Biochemist: The target is a bacterial protein containing an rRNA small subunit methyltransferase F RNA-binding PUA-like domain: MSLDWLKSSERETALFALADRFGIPVSAFDGYALYKKGDHISAVRSEAVEADALLHAQEGGIPLLKTGKGGVSKPATAGILVFGVHATKAVADLSSNDLKGLAEGRSLPAGEGKGYVIVRVDGVVAGMALLRDGRMVGQIPKWVTENLKMSGRESFATEG

The starting design is a 63-residue minibinder: QEEEEEEEEEEERELLLILQFLSPEEFREFVKRYGITESFLRRAAKRNHGYFSSALDIFSAIQ

Backbone model:
Amino acid sequence: MSLDWLKSSERETALFALADRFGIPVSAFDGYALYKKGDHISAVRSEAVEADALLHAQEGGIPLLKTGKGGVSKPATAGILVFGVHATKAVADLSSNDLKGLAEGRSLPAGEGKGYVIVRVDGVVAGMALLRDGRMVGQIPKWVTENLKMSGRESFATEG
Amino acid sequence: QEEEEEEEEEEERELLLILQFLSPEEFREFVKRYGITESFLRRAAKRNHGYFSSALDIFSAIQ
């Protein structure tokens, strides 16, 4: 069964959502083909097609977006971990302690803003978070926090 | 809880899938960026049977 590849217009619409929200340039996806599976859009790199042949092709790829009701797309964590290095906006630079809190399921106070942001610690994309009602709730994979070498930096910031 | 273990296994399976779709250079940069070791990948692959050989083969090739 062949994959449901995005037409050029569908591809541009999907990639514009990431460019608009995160500043990830459309060119970051050069060399990737996008396909639909259910309500997900996923990317497959041409050079990795033969490696993909060892797995079920219909389950392969890097998830980028999940299309919700009303056509609103939400970013997938896997895509953010791969392509979020190119982001120029909607990035939250957090401390290691804040990251651990998000990973443990705690919400954090957030500034103004709504929607998804990329969570970054020491220049490394760790996942993403949803800003809502003055709070930040994370989507941080456990393997990220288990393996990421965080400085363990103590914060002496005094915010009055 | 069994739900937390299943979620963690899904996240590890997704990691193994990501690694299979990266170029060798991207693979090296990704594993270095996150501190992912061969021993971690071996354990993750054992917990997720269907992804063992591809990710480890790529890791070994770029060492």

How does it sit?

Structural biologist: Binder L15, F30, Y34, I36 and F40 gather around target W143. The binder's first helix also reaches target A78 and V82 through I18, and V44 and G60 to I62 through F21. All the structures and binding effects we discuss are computed, not measured.

Biochemist: Binder E11 lies against target P141 and hydrogen bonds to the K142 backbone, while its own backbone bonds to W143. Does E11->G do anything to predicted binding?

Structural biologist: Not really, it's neutral. Glycine keeps only the backbone bond to W143, so the glutamate side chain seems dispensable. The starting design remains the running best.

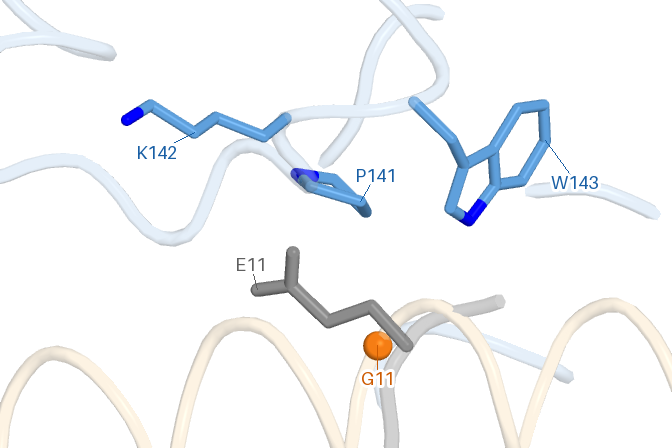
E11->G beside target P141, K142 and W143, with the old side chain gray, the new residue orange and the target blue. These views use one predicted model apiece and draw its polar contacts as dashes; a bond that most other predictions lack is treated as absent in the text.

Biochemist: Binder L15 touches target W143, and F40 touches W143 and N147. Would swapping in L15->Y + F40->D be an upgrade?

Structural biologist: No, a predicted downgrade, with no reliable placement on the target. Tyrosine may crowd W143, or aspartate may sit badly near the acidic target E146.

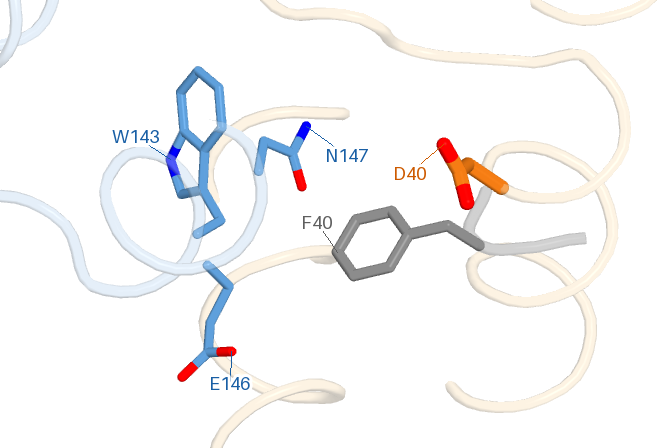
F40->D with target W143, E146 and N147.

Biochemist: How does L15->I look, alone at that contact with target W143?

Structural biologist: Poor; predicted binding deteriorates, and the binder's position is uncertain. Isoleucine branches closer to the backbone than leucine, which may suit the helix or the tryptophan less well.

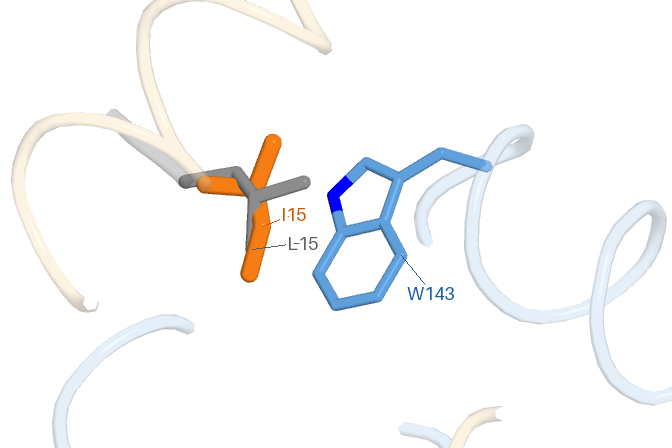
L15->I beside target W143.

Biochemist: Binder E14 rests on target A78, and F30 on W143. True or false: E14->R + F30->V weakens predicted binding.

Structural biologist: True, greatly, and no dependable pose emerges. Valine may be too short to replace the ring, although the charge reversal could also contribute.

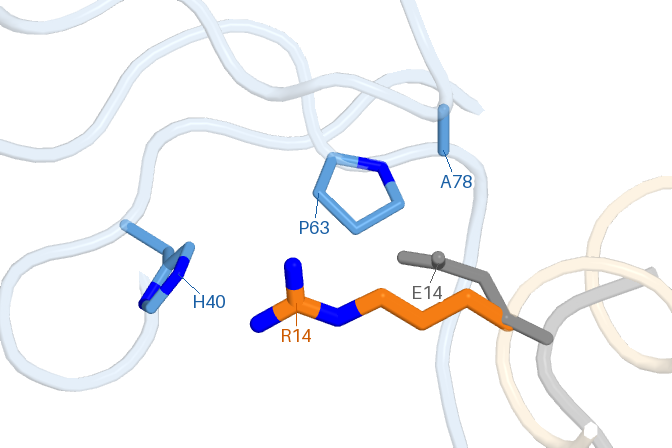
E14->R with target H40, P63 and A78.

Biochemist: Binder Q20 has no lasting contact, and E26 forms a salt bridge with target R45. Does Q20->W + E26->H do anything?

Structural biologist: Not really, the prediction is neutral. W20 meets target H56 and bonds through its backbone to R45, while H26 packs and hydrogen bonds with Y32. These gains may offset losing the bridge and backbone bonds to target W143 and L148. We keep the starting design.

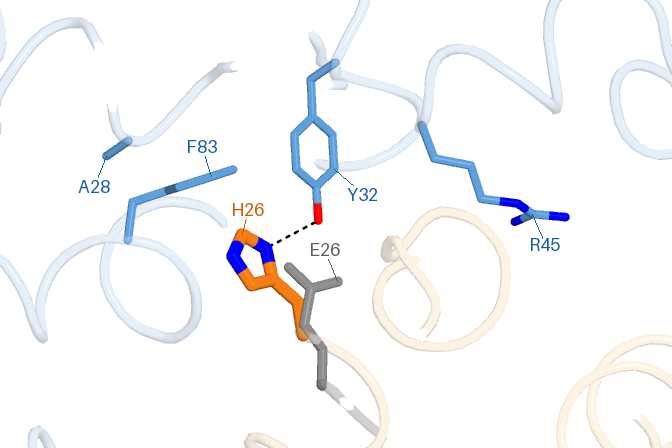
E26->H with target A28, Y32, R45 and F83.

Biochemist: Binder S23 grazes target R45, and F52 has no steady partner. Suppose someone swapped in S23->P + F52->Y. An upgrade?

Structural biologist: Yes, a predicted upgrade, and the new running best. P23 packs against R45, and binder F30 gains target L81, although E26 loses its salt bridge. Proline may stiffen the loop after the first helix. Y52 makes no steady contact, but an indirect contribution remains possible.

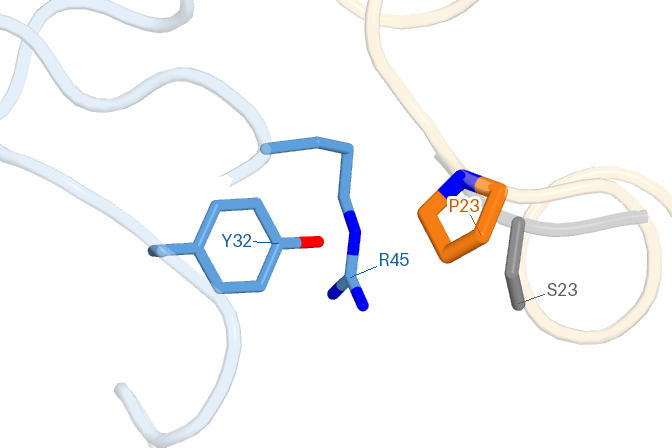
S23->P beside target Y32 and R45.

Biochemist: Binder E11 still touches target P141 and bonds to K142 and W143. How does E11->V look?

Structural biologist: Poor; modelled binding declines. Valine keeps P141 but neither hydrogen bond. Since glycine was tolerated earlier, I suspect valine's branched shape more than the missing glutamate.

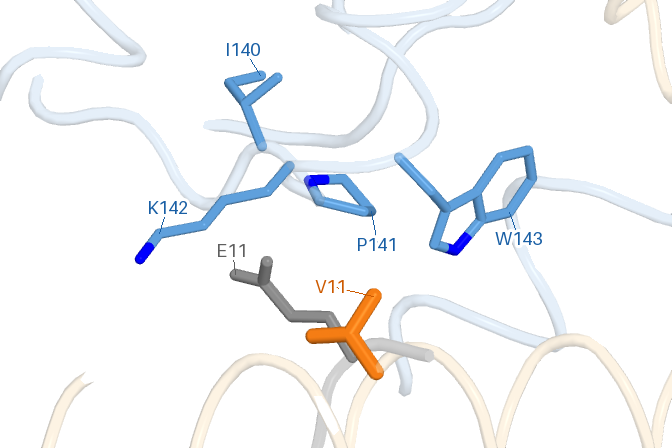
E11->V with target I140 to W143.

Biochemist: Binder F30 now spans target L81 and W143, and F40 touches W143 and N147. True or false: F30->L + F40->D weakens predicted binding.

Structural biologist: True, by a lot, and the complex cannot be placed with confidence. Two aromatic neighbors of W143 disappear together, so neither substitution can be singled out.

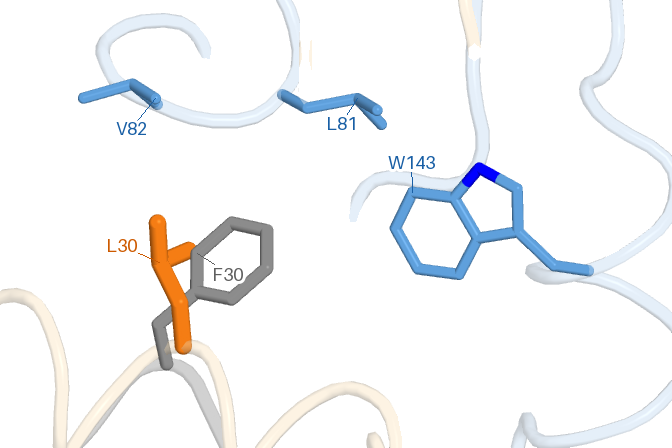
F30->L with target L81, V82 and W143.

Biochemist: Binder E8 lies against target K142, near the like-charged E146. Does E8->I + F40->H, again replacing that neighbor of W143 and N147, do anything?

Structural biologist: Not really, predicted binding holds level, so the running best stays. I8 keeps K142, and H40 keeps W143 but not N147. Apparently position 8 can do without its charge, and position 40 accepts a polar ring.

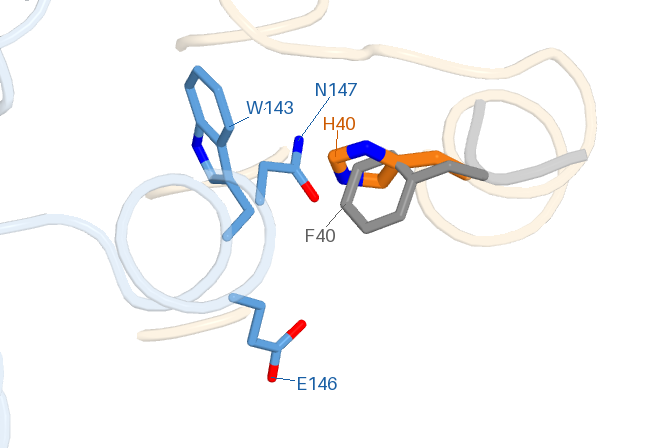
F40->H with target W143, E146 and N147.

Biochemist: Binder I18 touches target A78 and V82, and F30 touches L81 and W143. Would I18->L + F30->M be an upgrade?

Structural biologist: No, a computed downgrade. L18 retains only A78, M30 merely brushes L81, and binder I36 loses W143. Both replacements are hydrophobic, so shape probably matters here.

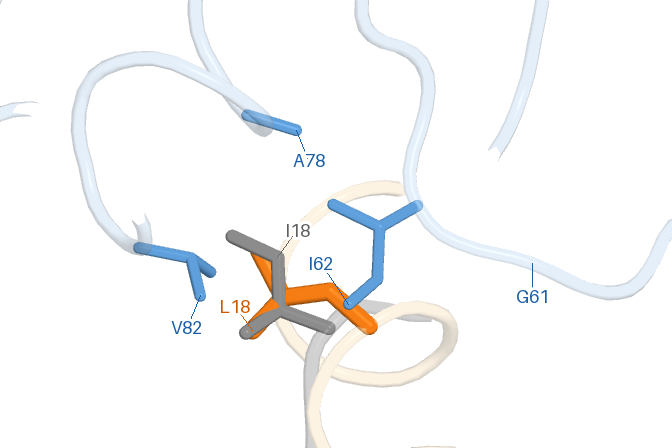
I18->L with target G61, I62, A78 and V82.

Biochemist: With binder E8 on target K142 and L15 on W143, how does E8->K + L15->I look?

Structural biologist: Very poor; predicted binding drops steeply. I15 still touches W143, but K8 has no steady partner, perhaps because K142 repels it. Isoleucine was already unfavorable alone, so lysine need not explain the whole loss.

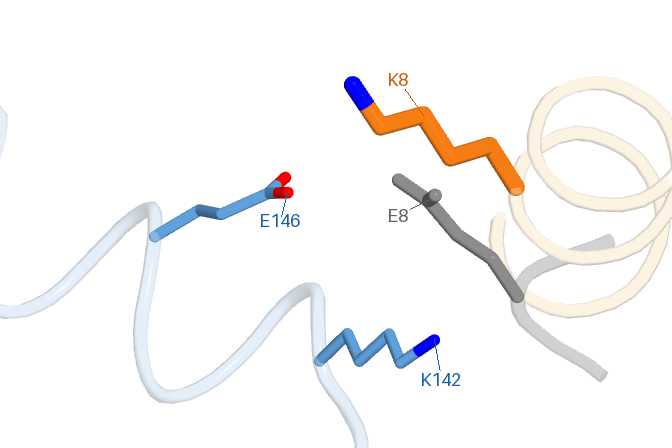
E8->K with target K142 and E146.

Biochemist: Binder K32 has no steady partner, while I18 sits on target A78 and V82. True or false: I18->M + K32->S weakens predicted binding.

Structural biologist: True. M18 trades A78 for I62, and binder F21 loses I62, suggesting that the longer chain disturbs its neighbor. S32 stays out of contact, though it might affect its own helix.

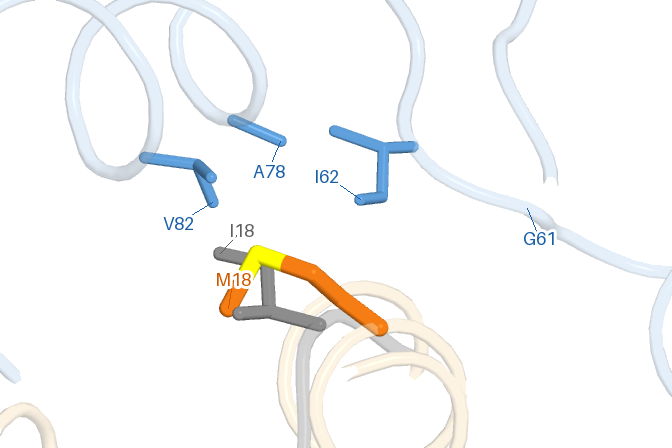
I18->M with target G61, I62, A78 and V82.

Biochemist: Binder F21 covers target V44, G60, G61 and I62. Does F21->T do anything?

Structural biologist: Yes, it strengthens predicted binding and joins the running best. Threonine touches only I62, so the contacts don't explain the gain. Perhaps the ring was too bulky for this glycine-rich stretch.

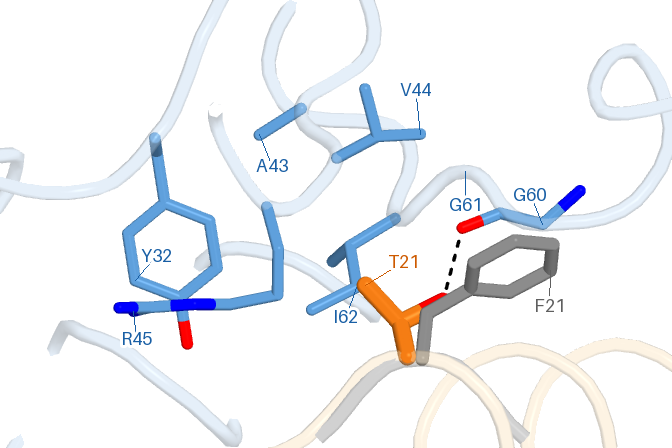
F21->T with target Y32, A43 to R45, and G60 to I62.

Biochemist: Binder Q20 skims target E59 and G60, and P23 rests on R45. Suppose someone swapped in Q20->M + P23->Y. An upgrade?

Structural biologist: No, a large predicted downgrade, without a trustworthy pose. Position 20 accepted tryptophan earlier, so I suspect the exchange of a compact, rigid proline for tyrosine, though that isn't isolated.

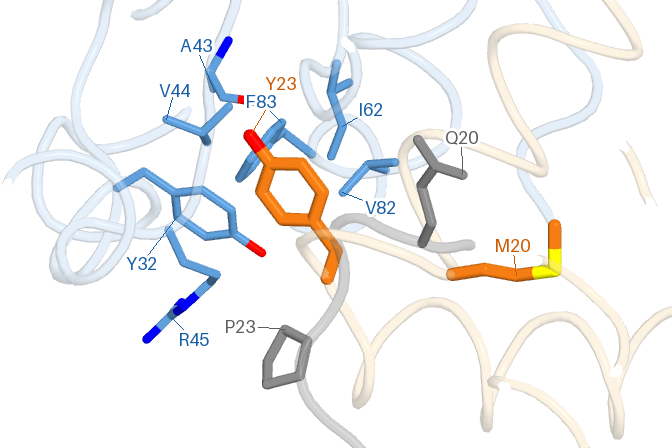
P23->Y + Q20->M laid onto the earlier design's pose, with target Y32, R45, I62 and V82.

Biochemist: Binder L17 only brushes target E59 and G61, and G35 brushes N147. How does L17->I + G35->R look?

Structural biologist: Promising: predicted binding improves, and both enter the running best. I17 settles against G61, and R35 hydrogen bonds to target S151. Either could outweigh the contacts lost between binder I36 and target W143, and between F40 and N147.

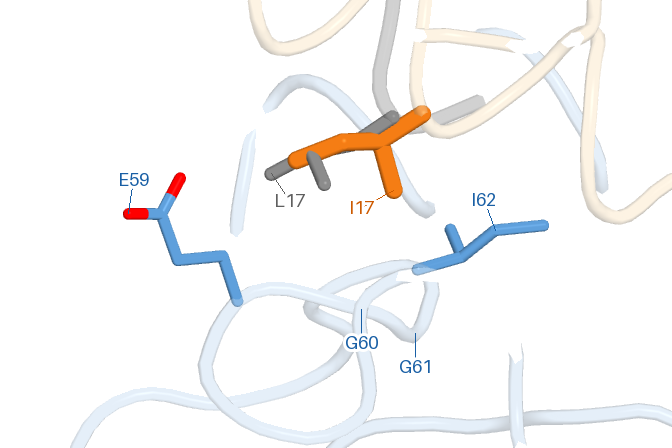
L17->I with target E59 to I62.

Biochemist: Binder Q20 now grazes target H56 and G60, and I36 grazes W143 and N147. True or false: Q20->T + I36->W weakens predicted binding.

Structural biologist: True, severely, and the binding pose is unresolved. Tryptophan may overcrowd the residues around W143, or threonine may unsettle the first helix.

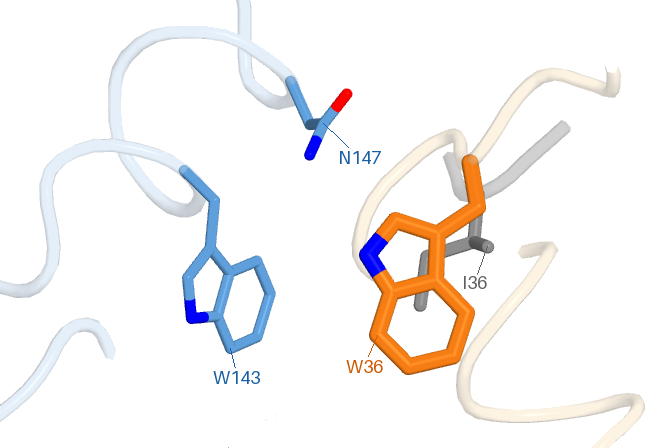
I36->W with target W143 and N147.

Biochemist: Binder E14 touches target A78, and F40 touches W143. Does E14->D + F40->N do anything?

Structural biologist: Not really, it's computed as neutral and isn't kept. D14 retains A78, N40 hydrogen bonds to target N147, and binder I36 regains W143. So position 40 seems not to need a ring, and aspartate's charge becomes more suspect in the earlier pairs.

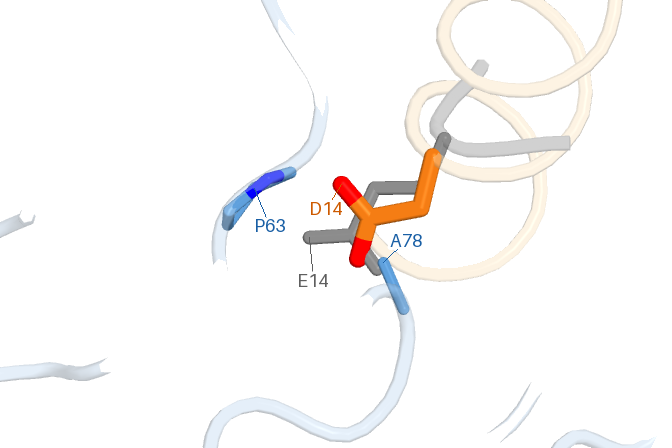
E14->D with target P63 and A78.

Biochemist: Binder Y34 packs against target L81, V124, W143 and V144 and bonds to the V125 backbone, while R35 bonds to S151. Would Y34->E + R35->N be an upgrade?

Structural biologist: No, a predicted downgrade. E34 keeps only W143, although N35 touches S151 and N147 and bonds to the N147 backbone. Putting a charge where a ring filled a hydrophobic patch is the likelier cost.

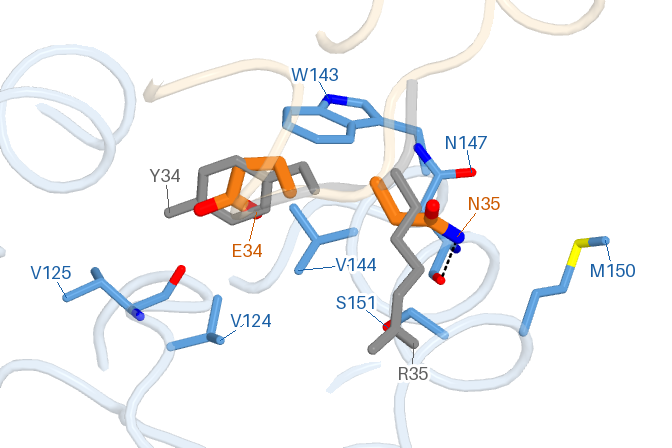
Y34->E + R35->N with target V124, V125, W143, V144, N147 and S151.

Biochemist: Binder E9 has no steady contact, and Q20 skims target H56 and G60. How does E9->K + Q20->R look?

Structural biologist: Unremarkable, with predicted binding about unchanged, so the running best stands. K9 finds no partner. R20 forms a salt bridge with target E59 and bonds to the G60 backbone, but water may compete for such polar contacts, leaving little net gain.

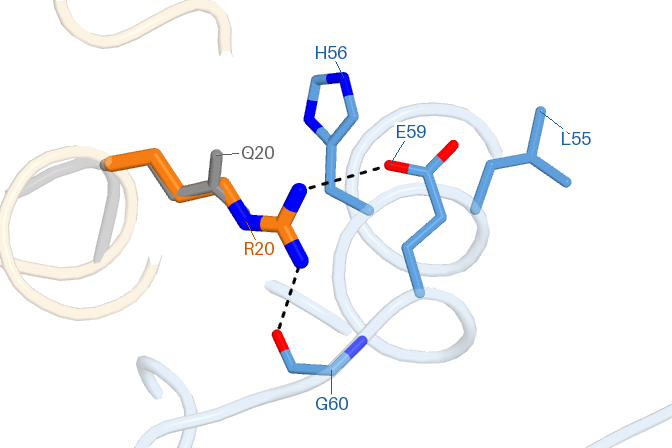
Q20->R with target L55, H56, E59 and G60.

Biochemist: Which design comes out best overall?

Structural biologist: The one carrying L17->I + F21->T + S23->P + G35->R + F52->Y. It has a confidently modelled interface and is predicted to bind far better than the start. Its sequence is: QEEEEEEEEEEERELLIILQTLPPEEFREFVKRYRITESFLRRAAKRNHGYYSSALDIFSAIQ

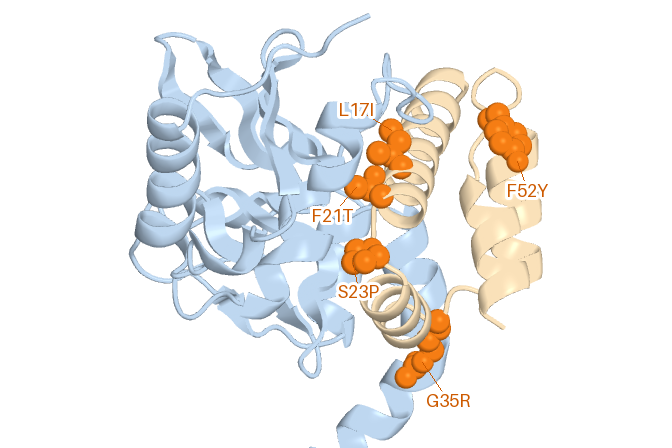
The final complex, target pale blue and binder pale orange, with side chains that differ from the start as orange spheres.

Biochemist: What does this target want from a binder?

Structural biologist: The predictions favor a closely fitted hydrophobic center: binder L15, F30 and Y34 around target W143, with Y34 also reaching V124 and bonding to the V125 backbone, and I18 on target A78 and V82. Toward the edges, they favor threonine over phenylalanine at binder 21, beside target I62. They also favor binder P23 against target R45, I17 against G61 and R35 bonded to S151, although those arrived in pairs. Binder position 40 tolerates histidine or asparagine, and new contacts at 20 bring no evident gain.

The clearest things to avoid are valine at binder 11 and isoleucine at 15. On evidence from paired substitutions, the predictions also disfavor replacing I18, P23, F30 or Y34, or placing lysine at 8, tryptophan at 36 or aspartate at 40.